Mutational analysis of a nanobody against a phage gp6-like head-tail connector protein

The site on this phage gp6-like head-tail connector protein poses a mixed chemical problem. Its helices place nonpolar side chains next to charged ones, while an adjoining loop offers hydroxyl and backbone groups, so a binder must cover greasy surface without stranding polar groups away from water. All structures and binding effects described here come from a predictive model, not from laboratory tests.

Target sequence: MAIKDLLTKVSDDDLSMVKLSLRLDTDADDLLLMTLIKAARRDVIGQVGEEIDDFFDDNEIFETAVIIEVSHLYSHREAVSTQQTFEVPMAFYSLINSMKDDYRYQMFLKESDQP

Starting nanobody sequence: EVQLVESGGGLVQPGGSLRLSCAASGRTDSIQAMAWFRQAPGQEREFVAGISWIFEKILYADSVRGRFTNSRDNSKNTLYLQMNSLRAEDTAVYYCAAVTSLFWALSLGRENMDYWGQGTLVTVSS

Predicted complex (target, then binder):
Amino acid sequence: MAIKDLLTKVSDDDLSMVKLSLRLDTDADDLLLMTLIKAARRDVIGQVGEEIDDFFDDNEIFETAVIIEVSHLYSHREAVSTQQTFEVPMAFYSLINSMKDDYRYQMFLKESDQP
Amino acid sequence: EVQLVESGGGLVQPGGSLRLSCAASGRTDSIQAMAWFRQAPGQEREFVAGISWIFEKILYADSVRGRFTNSRDNSKNTLYLQMNSLRAEDTAVYYCAAVTSLFWALSLGRENMDYWGQGTLVTVSS
Repeated sequence: MAIKDLLTKVSDDDLSMVKLSLRLDTDADDLLLMTLIKAARRDVIGQVGEEIDDFFDDNEIFETAVIIEVSHLYSHREAVSTQQTFEVPMAFYSLINSMKDDYRYQMFLKESDQP
Repeated sequence: EVQLVESGGGLVQPGGSLRLSCAASGRTDSIQAMAWFRQAPGQEREFVAGISWIFEKILYADSVRGRFTNSRDNSKNTLYLQMNSLRAEDTAVYYCAAVTSLFWALSLGRENMDYWGQGTLVTVSS
């Protein structure tokens, strides 16, 4: 799946996986969840890199990072405030750093293959 | 590298109205929330109103609730603050600010703002 598609399309399987992770059994928040999935994908891809179009395909680390971020946002969706501070899960940063390391290696391979 | 430019400030009598605008440019697709703050001389910047874009949530400071309306133009990356029933204590420099961190899209406090505008002066005086 191209990065352009990841940023603009949410499959029924992607939505179902997020709903399962959140233990949701209704369709009431489907449009919100689709929006959150796209936002989390943009955030993760923007932190890792956008120049390898298939880097995120079948990438379990990517899928896990997206679920963590969506779960955080969804769980706190009613708590807009000037005073509330939330900690970002350390697991999220670990997943991002793992992808950055692999991305740098893949970029090295890609640049080495050019004429 | 988001740039924010405020406009619409000026001198107005008590009970009057003003509309502030904040135009965002640069990497505007990274913006998750925007807010208005104000600072009177000798005071710290205080929150006035804000919108979380992804959640479409609007928050107002108690001192302005019912008098100010915060809104955005979806097509122009512009944040508006309609200020009605203005009082002398509303006199301040008004700043536009933006959050670009997705985890903080619901946290509209001064400490969470990543980008700030230059400010526009609002004077409410008889």

Residues are numbered sequentially along each chain, not by an antibody scheme. The starting design, which serves as the first lead, engages the target mainly through its CDR2 and CDR3 loops.

(1) Assuming the binder acquires leucine 102 to tyrosine, the complex is predicted to be far less stable. In CDR3, Leu102 sits against target Ala39, Asp43, Glu69 and Leu73. The candidate cannot be placed reliably on the target, which suggests that this space between helices does not accommodate a large, hydroxyl-bearing ring.

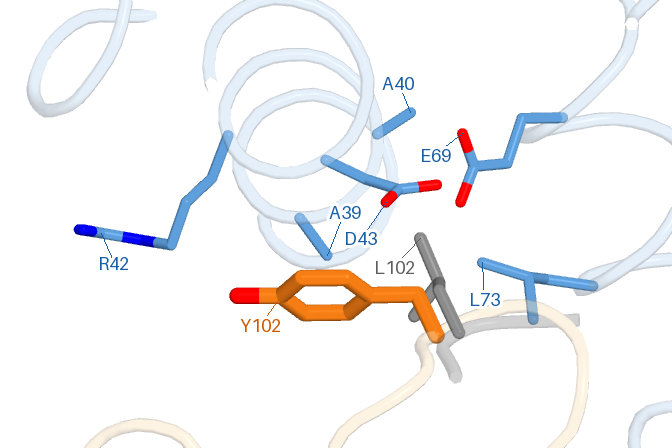
Leucine 102 to tyrosine near target Ala39, Asp43, Glu69 and Leu73, with the old side chain gray, the new one orange and target residues blue. Only one of the repeated predictions is pictured each time, with dashes for its possible hydrogen bonds; the text goes by what most predictions agree on, which may be fewer bonds.

(2) When phenylalanine 55 to isoleucine is modeled, the complex is essentially unaffected. This CDR2 position loses target Leu32, Leu36 and Leu73 but keeps Arg77, while binder Leu106 picks up Leu73. The ring's broader contact appears dispensable, and the current lead stays.

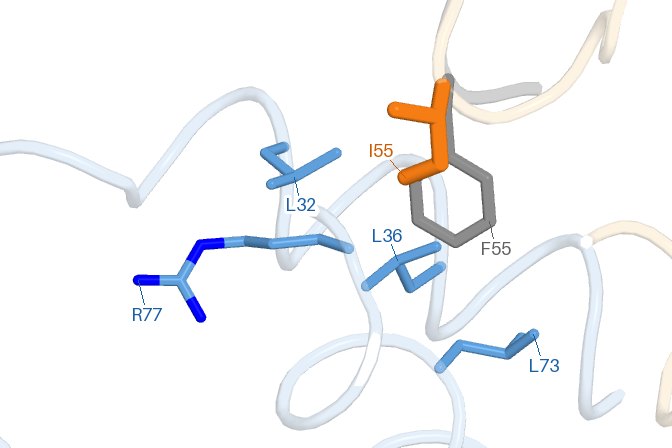
Phenylalanine 55 to isoleucine beside target Leu32, Leu36, Leu73 and Arg77.

(3) Carrying leucine 102 to methionine, phenylalanine 103 to proline and glycine 109 to histidine, the binder is predicted to bind far more weakly than the current lead. No dependable binding geometry emerges for this altered CDR3. Phe103 ordinarily contacts target Glu69, His72, Val88, Pro89 and Phe92, with a backbone hydrogen bond to His72. Proline could distort that backbone, but no single mutation can be blamed.

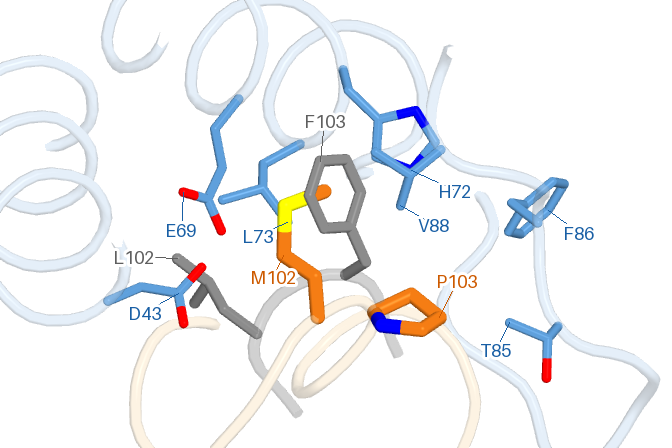
Leucine 102 to methionine and phenylalanine 103 to proline, with target Asp43, Glu69, His72 and Val88.

(4) If the binder acquires arginine 110 to leucine, the complex is expected to be about as stable as before. Neither side chain at this CDR3 position engages the target consistently, which probably explains the indifference. The mutation is not kept.

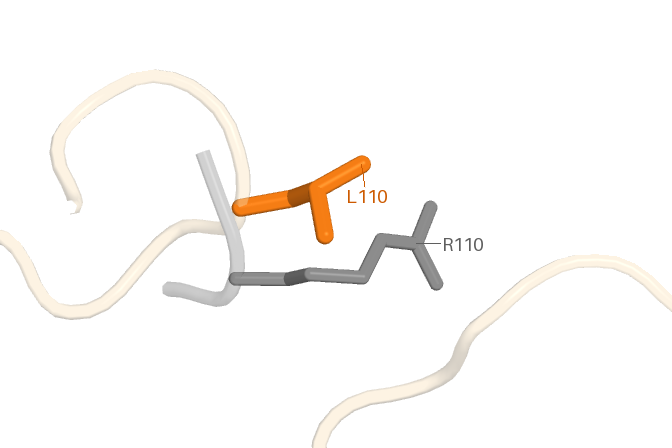
Arginine 110 to leucine, with no target residue close enough to draw.

(5) When lysine 57 to arginine, serine 107 to isoleucine and glycine 109 to aspartate are modeled together, the complex is destabilized. In CDR2, position 57 trades a salt bridge with target Glu78 for a hydrogen bond to the Arg77 backbone. In CDR3, Ile107 settles against target Gln84 and Phe86, Asp109 only grazes Thr82, and binder Leu106 loses Val80. The lost charge pair may outweigh the new packing, although the effects are not separated.

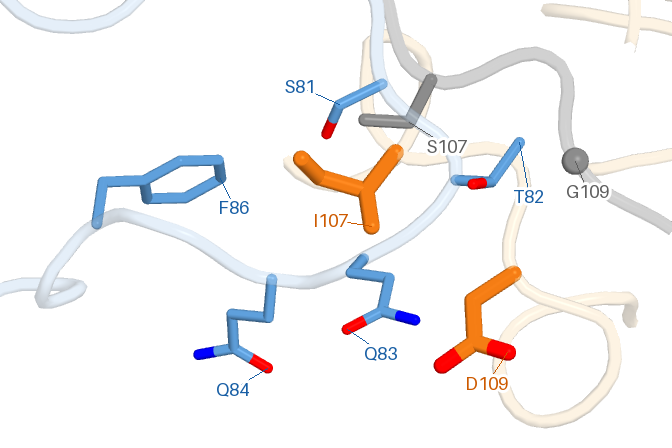
Serine 107 to isoleucine and glycine 109 to aspartate along target Ser81, Thr82, Gln84 and Phe86.

(6) With leucine 102 to isoleucine, predicted binding is impaired relative to the current lead. Ile102 retains all of leucine's target neighbors and adds Ala40, so the contacts do not explain the loss. Branching next to the backbone may fit less comfortably here.

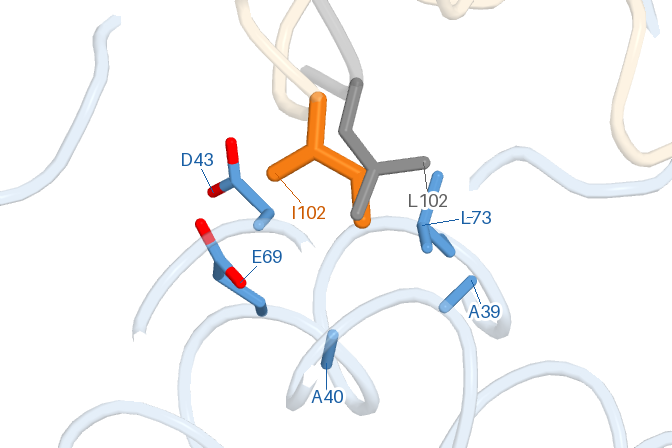
Leucine 102 to isoleucine among target Ala39, Ala40, Asp43, Glu69 and Leu73.

(7) Assuming the binder acquires serine 30 to arginine, glutamine 32 to phenylalanine and serine 52 to asparagine, the complex is predicted to be more stable. None of the original residues holds a lasting contact. In CDR1, Arg30 now hydrogen-bonds to the backbone of target Gly46, Phe32 lies against Ala39 and Asp43, and the unchanged Arg27 forms a salt bridge with target Glu50. In CDR2, Asn52 meets target Val80, which binder Leu106 and Leu108 release, and Leu106 gains target Leu73 and Phe86. Recruiting CDR1 plausibly drives the gain, but credit belongs to the set, and all three mutations enter the current lead.

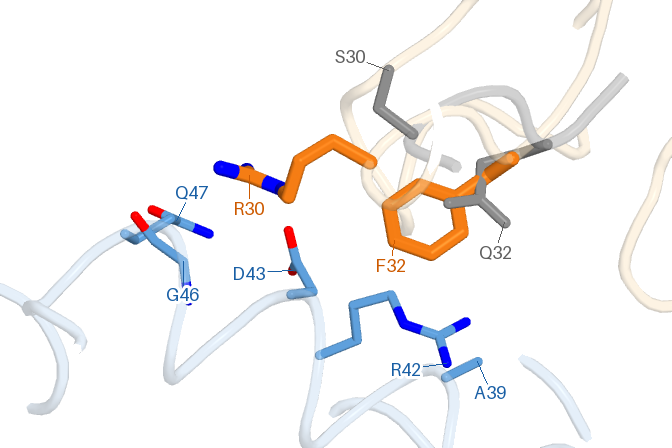
Serine 30 to arginine and glutamine 32 to phenylalanine facing target Ala39, Asp43 and Gly46.

(8) Modeling aspartate 29 to proline with arginine 30 to histidine leaves the complex about as stable. In CDR1, position 29 brushes target Arg42 either way, while position 30 exchanges its hold on Gly46 for a hydrogen bond to Glu50. One polar contact may offset the other, and neither mutation is retained.

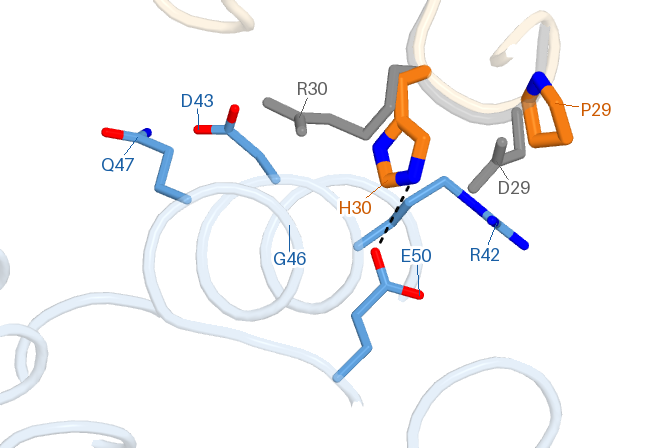
Aspartate 29 to proline and arginine 30 to histidine near target Arg42, Gly46 and Glu50.

(9) Carrying phenylalanine 55 to leucine, the binder improves in predicted binding and becomes the current lead. Leu55 gives up the target leucines and keeps Arg77. Elsewhere, binder Ile54 reaches target Ala39 and Ser107 hydrogen-bonds to the Gln84 backbone, although binder Asp29 approaches the like-charged Glu50. Leucine may let neighboring residues settle better. Size alone is an insufficient explanation, since isoleucine brings no gain in candidate 2, albeit in a different background.

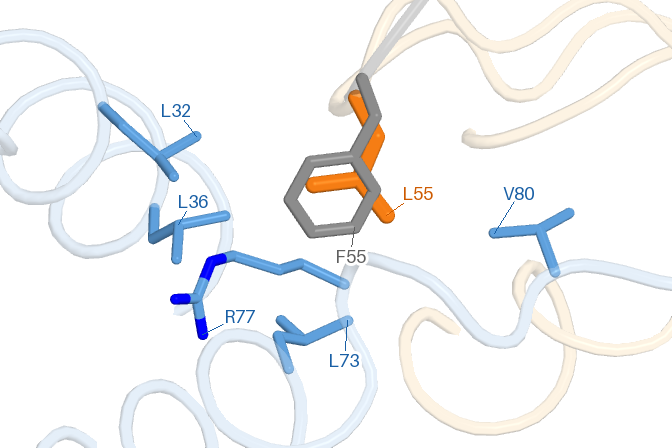
Phenylalanine 55 to leucine beside target Leu32, Leu36, Leu73 and Arg77.

(10) Should the binder acquire leucine 55 to glutamate, the complex is expected to be far less stable. Glu55 only skims target Leu32 and Arg77 and forms no salt bridge, while binder Ile54 loses Ala39 and Leu106 loses Phe86. A carboxylate probably suits this leucine-rich patch poorly, despite the nearby arginine.

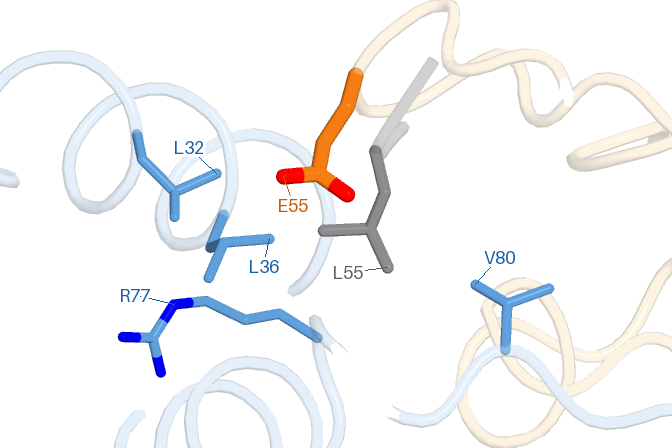
Leucine 55 to glutamate near target Leu32, Leu36, Arg77 and Val80.

(11) When leucine 59 to asparagine is modeled, the complex is destabilized. This CDR2 position swaps packing against target Ser81 for a hydrogen bond to the Val80 backbone. The new bond may not repay the cost of stripping water from the amide.

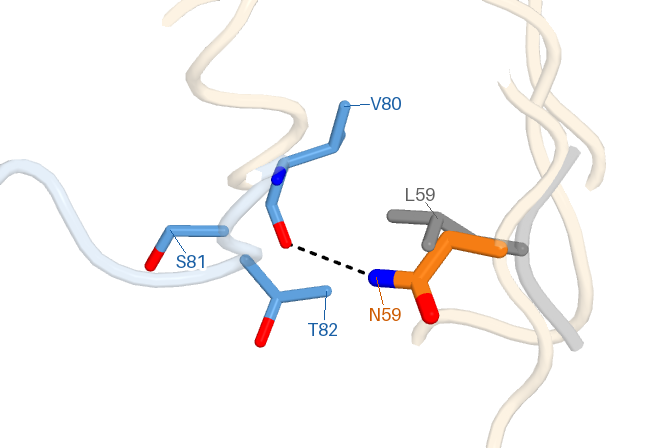
Leucine 59 to asparagine alongside target Val80, Ser81 and Thr82.

(12) Bearing phenylalanine 103 to serine and glycine 109 to isoleucine, the binder is predicted to bind better than the current lead, and both mutations are kept. Ser103 makes only glancing contact where the ring packed broadly, whereas Ile109 and binder Leu59 now rest against target Thr82. Binder Trp104 leaves target Phe86 and Val88 and hydrogen-bonds to Tyr93. A closer fit around Thr82 may compensate for the ring, although neither mutation is tested alone.

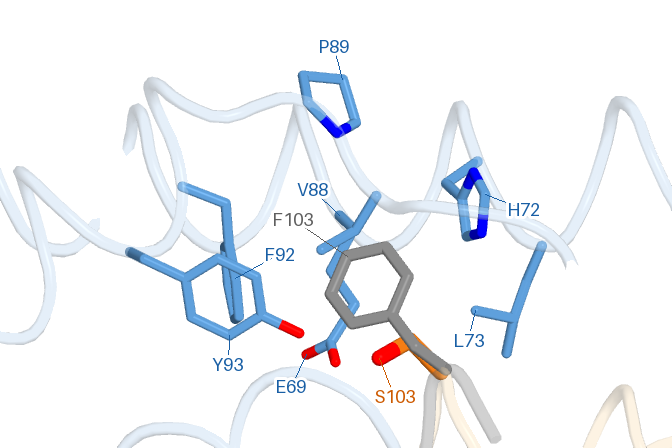
Phenylalanine 103 to serine near target Glu69, His72, Val88, Phe92 and Tyr93.

(13) Assuming the binder acquires leucine 55 to phenylalanine, a reversion, the complex is predicted to be far less stable. The ring regains target Leu32, Leu36 and Leu73, and binder Asn52 regains Val80, but binder Ile54 loses Ala39 and Lys57 loses its salt bridge with Glu78. The ring seems to win its contacts at its neighbors' expense.

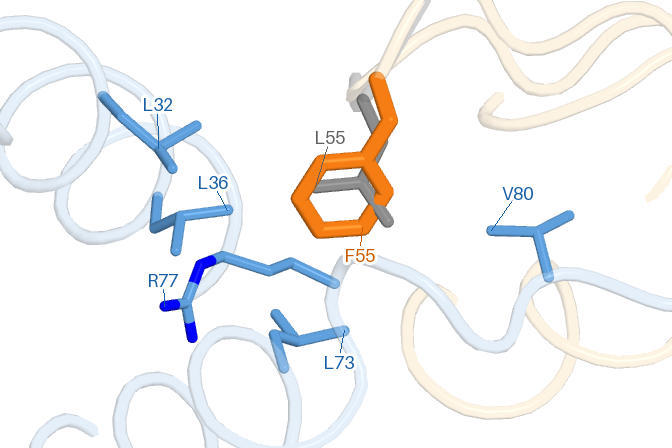
Leucine 55 to phenylalanine among target Leu32, Leu36, Leu73 and Arg77.

(14) When tryptophan 104 to histidine is modeled, the complex is stabilized, and this candidate becomes the current lead. The hydrogen bond from this CDR3 position to target Tyr93 disappears, and His104 finds no persistent partner. The contacts do not account for the gain.

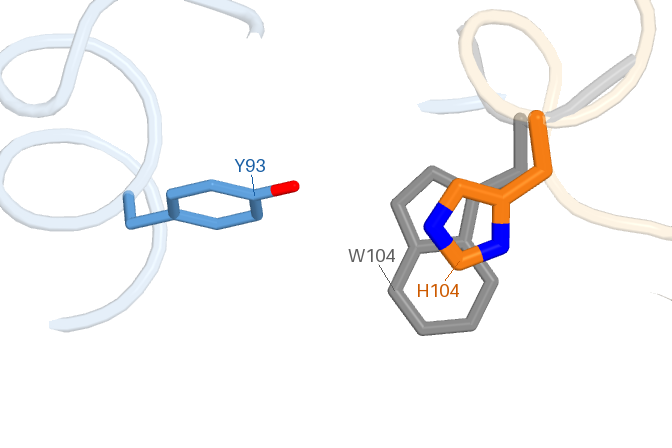
Tryptophan 104 to histidine near target Tyr93.

(15) Carrying isoleucine 54 to histidine, the binder is essentially unchanged in predicted binding, so the current lead stands. In CDR2, His54 keeps target Ala39 and adds Thr35. Target Arg42 trades a backbone hydrogen bond with binder Asp29 for a salt bridge and gains contact with Phe32, but also nears the binder's positive Arg27. These changes may cancel.

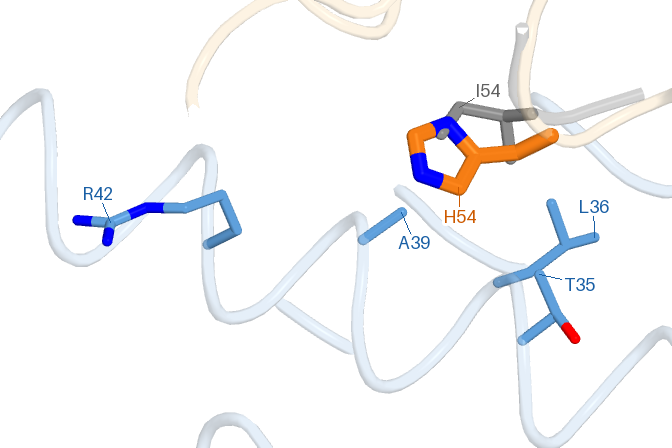
Isoleucine 54 to histidine beside target Thr35, Leu36, Ala39 and Arg42.

The best design overall is candidate 14, which is predicted to bind far better than the start, with a confidently modeled interface. Its new residues are Arg30, Phe32, Asn52, Leu55, Ser103, His104 and Ile109.

Final sequence: EVQLVESGGGLVQPGGSLRLSCAASGRTDRIFAMAWFRQAPGQEREFVAGINWILEKILYADSVRGRFTNSRDNSKNTLYLQMNSLRAEDTAVYYCAAVTSLSHALSLIRENMDYWGQGTLVTVSS

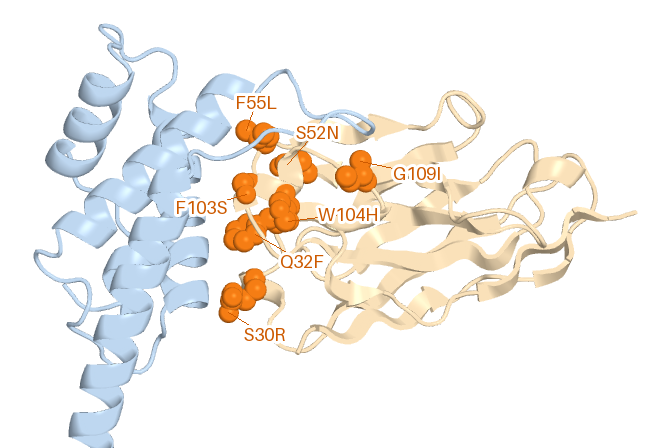
The final complex, with the target pale blue, the binder pale orange and side chains that differ from the start as orange spheres.

The predictions favor a binder that engages this target with all three loops. On the helices, they favor leucine at binder position 102, accompanied by nonpolar Phe32, Ile54 and Leu106, and leucine at 55 against target Arg77. Positive side chains serve the acidic residues, with binder Arg27 and Arg30 pairing with Glu50 and Lys57 with Glu78. Along the target loop, binder Phe47 in the framework and Leu59 supply packing around Thr82, while Leu106, Ser107 and Leu108 hydrogen-bond to the target backbone. Smaller residues can replace the large aromatics of CDR3: histidine at 104, and serine at 103 when paired with isoleucine at 109.

The predictions disfavor tyrosine or isoleucine at 102, glutamate or phenylalanine at 55, and asparagine at 59. At this site, a side chain's fit with its neighbors appears to matter more than how much of the target it touches.